# Side-chain swaps in a minibinder against a bacterial ATPase

Target, a bacterial ATPase: MAGLIVIGSEGMIKGFRLAGFEVMEAPPPKTDATALVERLEEEGRYAIIFMEDGLFNSISEETMRRIRKKGLPVIVPLSVSAGWKEKVREESPVARLIRRAIGYHIKIKK

Starting binder: SLRRELRRLLRALERSREFRALLRDVERRFGKRVERKARRNLRRLIRDVEAGRIDPSSAEQVAILAQAAVVRAVAEEFLN

Predicted structure:
Amino acid sequence: MAGLIVIGSEGMIKGFRLAGFEVMEAPPPKTDATALVERLEEEGRYAIIFMEDGLFNSISEETMRRIRKKGLPVIVPLSVSAGWKEKVREESPVARLIRRAIGYHIKIKK
Amino acid sequence: SLRRELRRLLRALERSREFRALLRDVERRFGKRVERKARRNLRRLIRDVEAGRIDPSSAEQVAILAQAAVVRAVAEEFLN
């Protein structure tokens, strides 16, 4: 799918690759998430970037505010593991994903 | 076997209250077209796992496949 990439640790991206997504391995402890996002923004190849939570949370607030004001790329955190399996009371990982994707003010043309 | 148990988990996920609630949220926010596509995507993934075309190796990967079905449907709406 053009304009979409999923970024995270090996375990996460293996699952998304199985589902046919373009992926990039970027282990959270070793990856400078701010620099990565700025590089991808400059390259302009992706409209939507899904990132593993740990990596997403390490992006500087300044960079996130700038990209959100610009409007693209849309950066969406993913929480992959146990929310669906562990605690019934917590929002499912997929519902959280949808809520975060809508959290940007993205105009839907229709 | 592990593959059999993961297939059962994926089918149980499709029937789950949590997944049905997720699909209702998708319909509310993105419309019936996106909700139907997310459901079709998950059913396709289930068939692929059953046929051995996709071979998840953990419950975590099964959860990711369910997420991927919804992610694809939502992303295609925004990109197209």

All structures and binding outcomes here are computed, and none comes from an experiment.

## Helix 2, the loops and helix 4

Q: How does the starting binder fare with Glu18→Tyr in helix 2, Ile54→Trp in a loop and Leu79→Trp in helix 4?

A: This candidate ranks lower, so the start remains the running best. Originally, Ile54 rests on target Leu18 and Leu79 on target Ile48, while Glu18 has no stable partner. The candidate cannot be placed reliably. Tryptophan may be too bulky at those sites, but no swap is isolated.

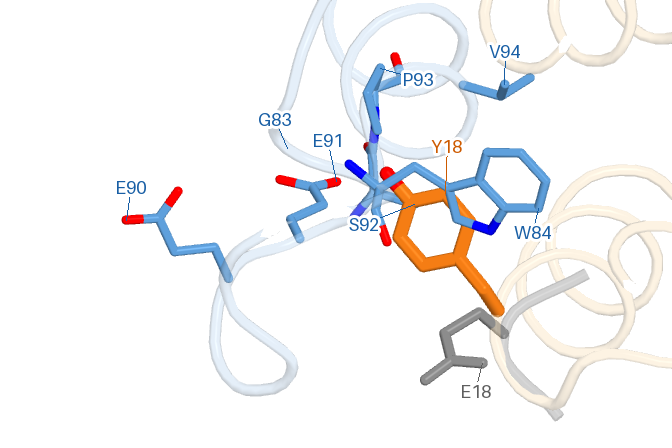
Glu18→Tyr overlaid on the earlier pose, with the old side chain gray, the new one orange and target residues, including Trp84, Glu91 and Pro93, blue. In every panel, a dashed line is a polar contact in that particular model; the discussion ignores those that don't recur across predictions.

Q: What follows from Phe30→Tyr in helix 2 and Phe78→Ile in helix 4?

A: The pair is expected to enhance affinity, and both swaps are kept. The binder shifts, and position 30, previously unengaged, meets target Ile108. Ile78 retains target Ile48 and adds target Val74. A branched aliphatic side chain plausibly suits these nonpolar neighbors, though either swap could be responsible.

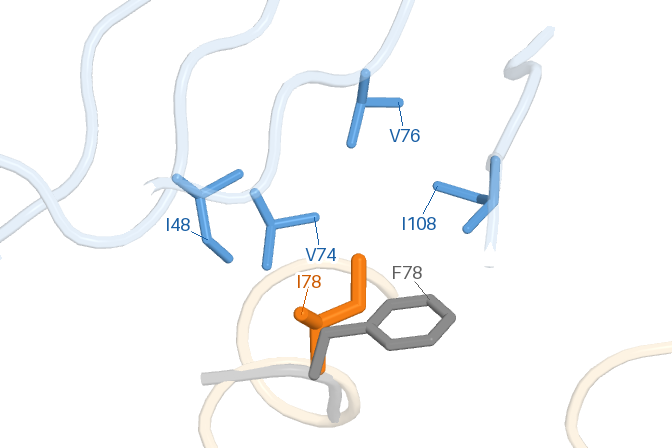
Phe78→Ile, with the old binder overlaid on the new pose, near target Ile48, Val74, Val76 and Ile108.

Q: What about Phe19→Gly in helix 2, Pro56→Tyr in a loop and Val70→Ile in helix 4?

A: The predicted effect is strongly negative. In the running best, Val70 sits against target Ile106, Pro56 grazes target Leu18 and Phe19 has no lasting contact. No dependable pose emerges. Adding glycine to a helix or removing a loop proline might loosen the fold.

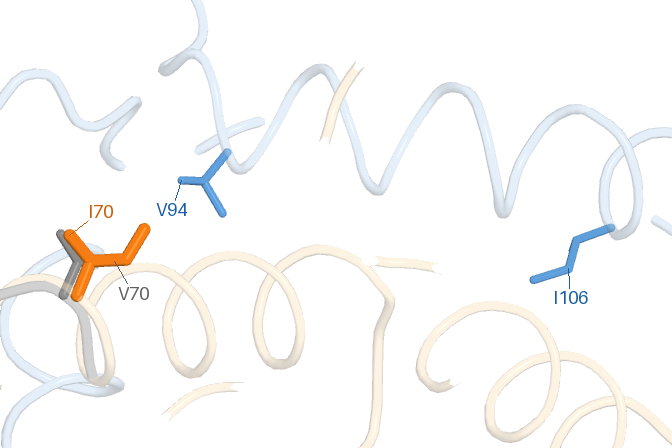
Val70→Ile beside target Val94 and Ile106.

Q: How does Ala63→Arg in helix 4 compare?

A: It is inferior by the score. Alanine only brushes target Ala101, whereas arginine reaches target Gly83 and Trp84, and binder Leu13 also meets that tryptophan. However, the pose shifts, separating binder Val71 from target Phe16 and binder Ile78 from target Val74. The lost hydrophobic packing may outweigh the gains.

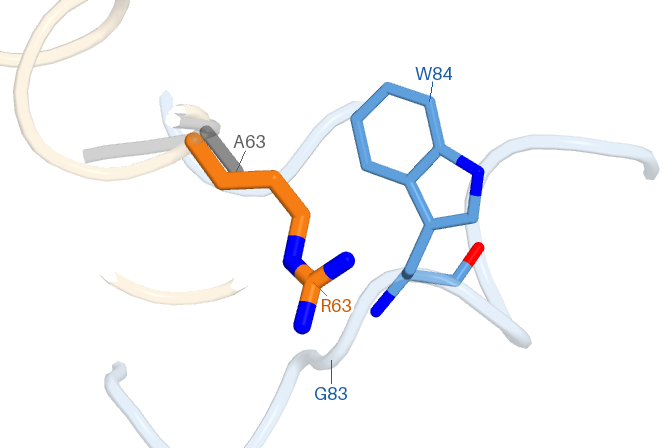
Ala63→Arg, with the old binder overlaid on the new pose, near target Gly83 and Trp84.

## Helix 1 and its neighbors at the interface

Q: What happens with Leu9→Val in helix 1, plus Arg72→Trp and Ala75→Ile in helix 4?

A: The candidate ranks far lower and has no trustworthy pose. Beforehand, Leu9 touches target Val94 and Leu97, and Ala75 fits against target Leu4 and Phe50. Arg72 lies on target Phe21 and hydrogen-bonds to the backbone of target Ala19. Losing that bond, shortening residue 9 or crowding position 75 could each contribute.

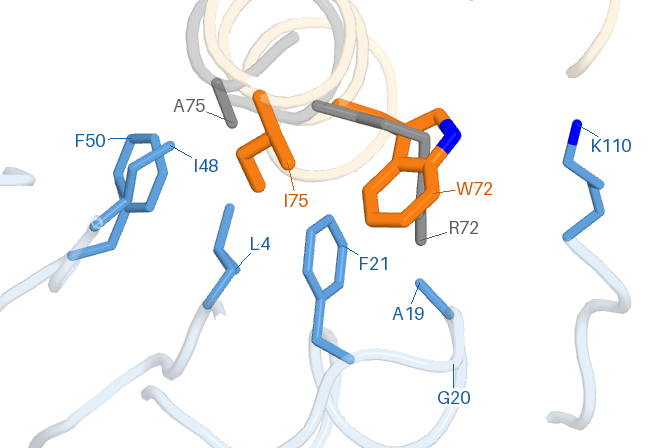
Ala75→Ile and Arg72→Trp near target Leu4, Ala19, Phe21 and Phe50.

Q: What does Phe19→Arg in helix 2 do alone?

A: It is expected to reduce affinity sharply. Neither side chain holds a steady contact, yet the binder moves. Its Val74 gains target Phe50, while its Gln61 loses target Leu18 and its Ala75 loses target Leu4. The effect seems indirect, perhaps because phenylalanine supports the binder's own fold.

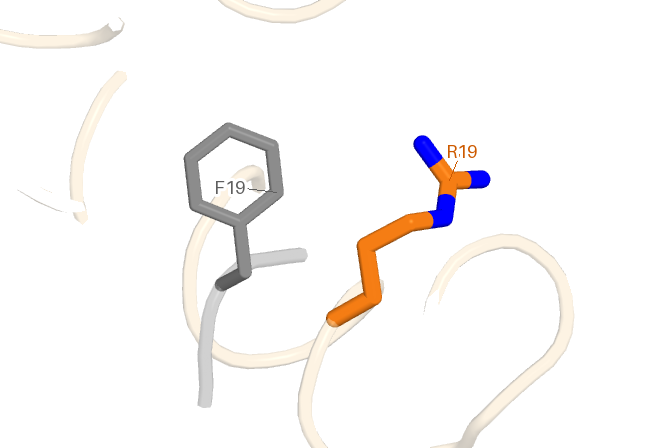
Phe19→Arg, with no target residue near enough to draw.

Q: Where do Leu9→Tyr in helix 1 and Gln67→Ala in helix 4 leave the design?

A: It is far inferior by the score. In the running best, Leu9 meets target Val94 and Leu97, and Gln67 meets target Phe16 and Tyr104. Tyrosine might crowd the first patch and alanine underfill the second, but there is no reliable pose to check.

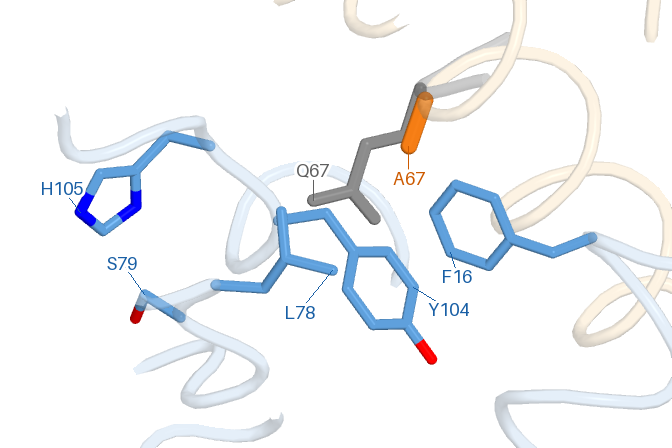
Gln67→Ala overlaid on the earlier pose, near target Phe16, Ser79 and Tyr104.

## Along helix 4 and its flanks

Q: What is the effect of Ala59→Phe, early in helix 4?

A: The predicted effect is negative. Alanine lightly touches target Leu97, while phenylalanine finds no stable partner in the shifted pose. A larger hydrophobic group probably offers little without a surface to bury it against.

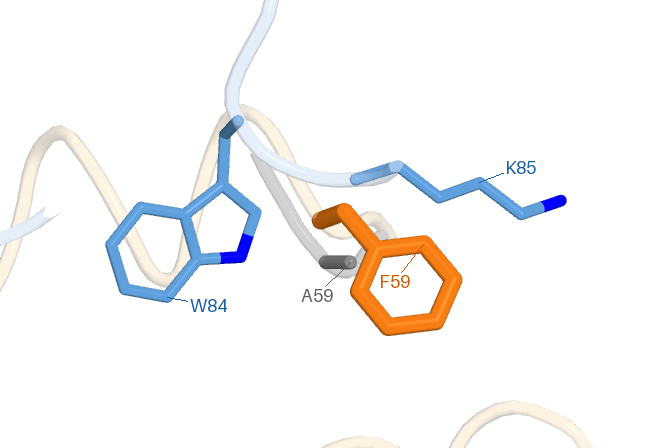
Ala59→Phe, with the old binder overlaid on the new pose, near target Trp84 and Lys85.

Q: How do Ser16→Ile in a loop and Ala59→Met and Arg72→Phe in helix 4 fare together?

A: They rank much lower, with no convincing placement. Ser16 and Ala59 originally just skim target Ile98 and Leu97, respectively. Phenylalanine cannot reproduce Arg72's side-chain hydrogen bond to target Ala19, which is one possible cause.

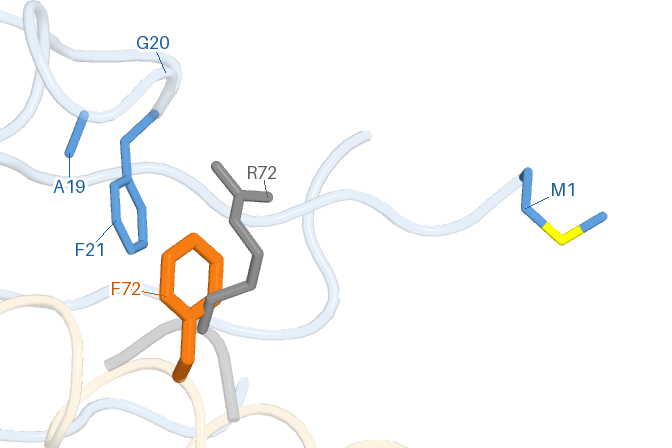
Arg72→Phe beside target Met1, Ala19, Gly20 and Phe21.

Q: And Val70→Phe with Arg72→Gln, both in helix 4?

A: A large reduction in affinity is expected, and the pose is uncertain. Glutamine can donate a hydrogen bond but may be too short to reach target Ala19. Phenylalanine could also overfill the space where Val70 meets target Ile106.

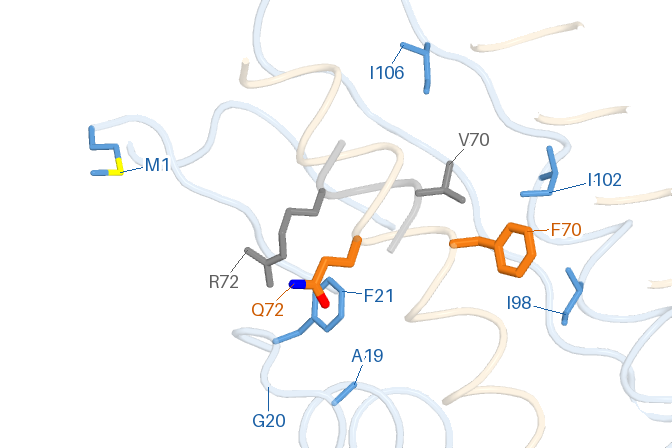
Arg72→Gln and Val70→Phe near target Ala19, Phe21, Ile102 and Ile106.

Q: What comes of Glu18→Ile in helix 2, Ile54→Leu in a loop and Leu65→Tyr in helix 4?

A: By the score, this candidate is greatly inferior. In the running best, Glu18 contacts target Ile102, Ile54 contacts target Leu18, and Leu65 covers target Leu18 and Ala19. Tyrosine may fit that small nonpolar patch poorly, though without a credible pose the cause stays open.

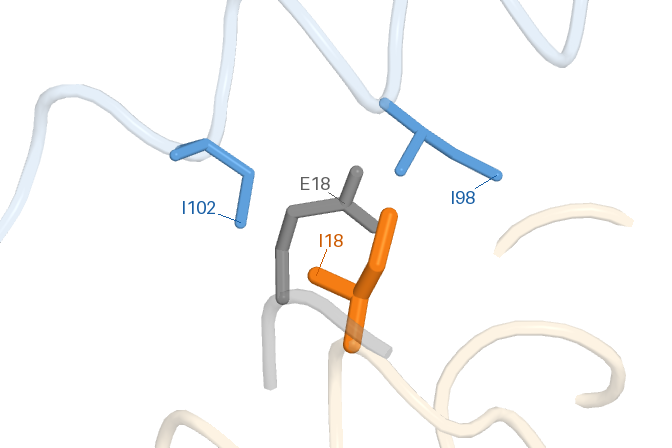
Glu18→Ile overlaid on the earlier pose, near target Ile98 and Ile102.

Q: How does the loop swap Pro56→Leu perform with Ile64→Val in helix 4?

A: The pair ranks lower. Position 56 grazes target Leu18 either way. Ile64 spans target Met12, Gly15, Phe16 and Tyr104, but valine keeps only the glycine and phenylalanine. Isoleucine's extra carbon therefore looks useful, although the loop swap may also matter.

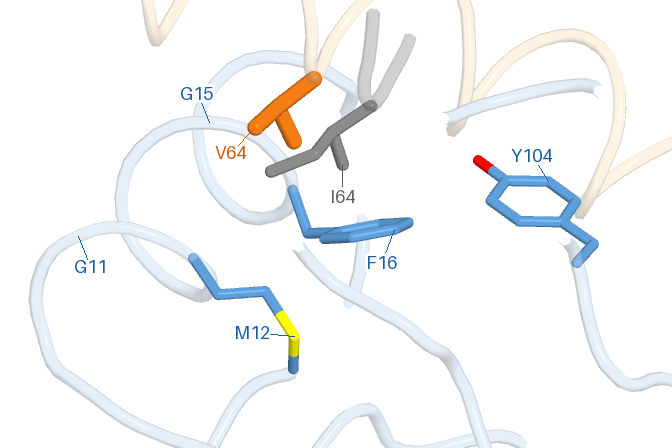
Ile64→Val among target Met12, Gly15, Phe16 and Tyr104.

Q: What does Arg29→Gln in helix 2 do?

A: The ranking is essentially unchanged, and the swap is not kept. Arginine's glancing contacts with target Ile106 and Ile108 disappear, suggesting that they contribute little.

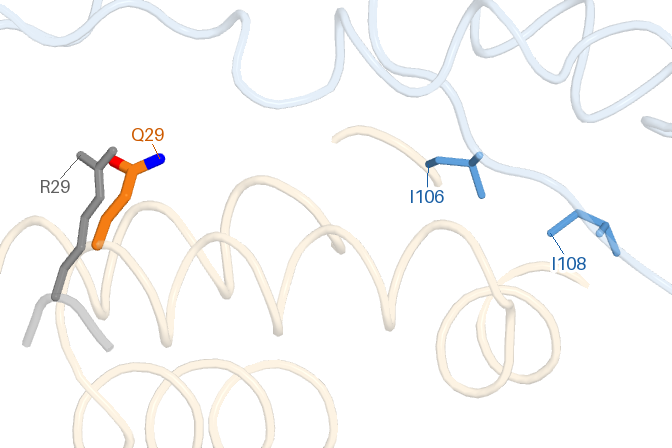
Arg29→Gln near target Ile106 and Ile108.

Q: What about Leu65→His and Glu76→Asp in helix 4?

A: Their predicted effect is heavily negative, leaving no dependable pose. Glu76 has no steady partner to lose, whereas Leu65 lies against target Leu18 and Ala19. Polar histidine may suit that surface poorly, and aspartate may weaken the helix.

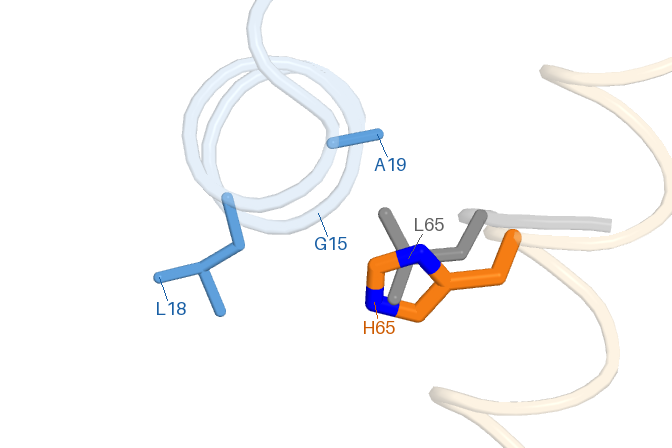
Leu65→His beside target Gly15, Leu18 and Ala19.

## The middle and tip of helix 4

Q: What follows from Glu50→Asp in helix 3, with Ala66→Pro and Leu79→Arg in helix 4?

A: The candidate is superior by the score and becomes the running best. Arg79 preserves the packing against target Ile48 and adds a hydrogen bond to the backbone of target Ala2. Position 50 stays unengaged, but Pro66, unlike alanine, meets target Trp84.

As the pose shifts, binder Leu13 and Glu18 also reach that tryptophan, and Glu18 meets target Lys87. Proline often disrupts helices, but here its ring may offer useful packing. The credit cannot be divided among the swaps.

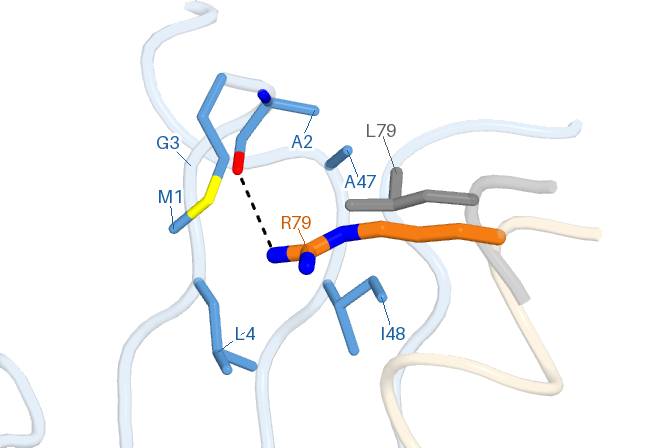
Leu79→Arg near target Met1, Ala2, Leu4 and Ile48.

Q: How do Gln61→Leu, Val71→Ile and Arg79→Leu, all in helix 4, compare?

A: They are expected to reduce affinity. Position 61 keeps target Lys14 and Leu18, and Ile71 adds target Ile106 to its aromatic partners. Leu79 retains target Ile48 but loses the bond to target Ala2.

In the altered pose, binder Ala68 gains target Phe21 and binder Arg72 bonds to the backbone of target Gly20. Meanwhile, binder Ala59, Leu65 and Ile78 lose target Ile98, Leu18 and Val74, respectively. Together, the losses may outweigh the additions.

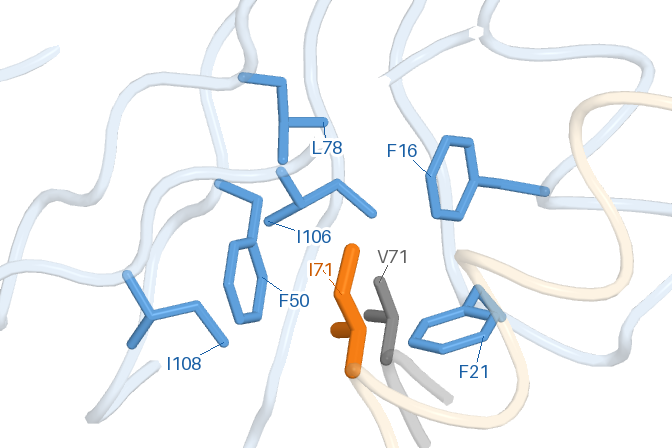
Val71→Ile among target Phe16, Phe21, Phe50 and Ile106.

Q: What does Gln67→Ile in helix 4 do alone?

A: It ranks far higher and is kept. Both side chains contact target Val80 and Trp84, but isoleucine probably matches these nonpolar partners better than an amide does.

The binder also shifts, bringing its Glu5 against target Pro93 and into a salt bridge with target Arg96. Possible costs accompany this: binder Arg8 approaches that same positive charge, and binder Leu9, Ala59 and Leu65 lose target Val94, Ile98 and Leu18, respectively.

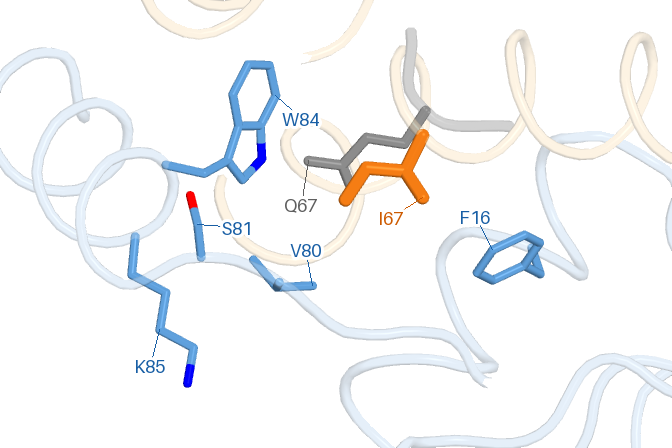
Gln67→Ile near target Phe16, Val80 and Trp84.

## The whole interface

The overall best carries Phe30→Tyr, Glu50→Asp, Ala66→Pro, Gln67→Ile, Phe78→Ile and Leu79→Arg. It ranks far above the start, with a confidently predicted interface.

Final binder: SLRRELRRLLRALERSREFRALLRDVERRYGKRVERKARRNLRRLIRDVDAGRIDPSSAEQVAILPIAAVVRAVAEEIRN

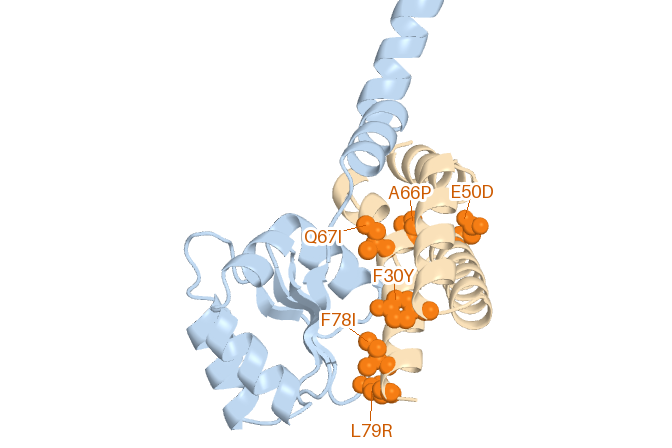
The final complex, with the target pale blue, the binder pale orange and side chains that differ from the start as orange spheres.

The predictions favor a largely nonpolar face on binder helix 4. Its Ile64, Ala68, Val71 and Ala75 cover a patch built around target Phe16, Phe21 and Phe50, while its Ile78 meets target Ile48 and Val74. Isoleucine at binder position 67, against target Val80 and Trp84, is the only gain traced to a single swap. Binder Leu13, Phe19 and Pro66 help surround that tryptophan.

At binder positions 72 and 79, the predictions favor arginine, which combines packing with hydrogen bonds to the target backbone, although neither position is varied alone. They disfavor replacing binder Phe19, or introducing phenylalanine at 59 or arginine at 63. More tentatively, the combined swaps argue against shortening binder Ile64 or putting a polar ring at position 65.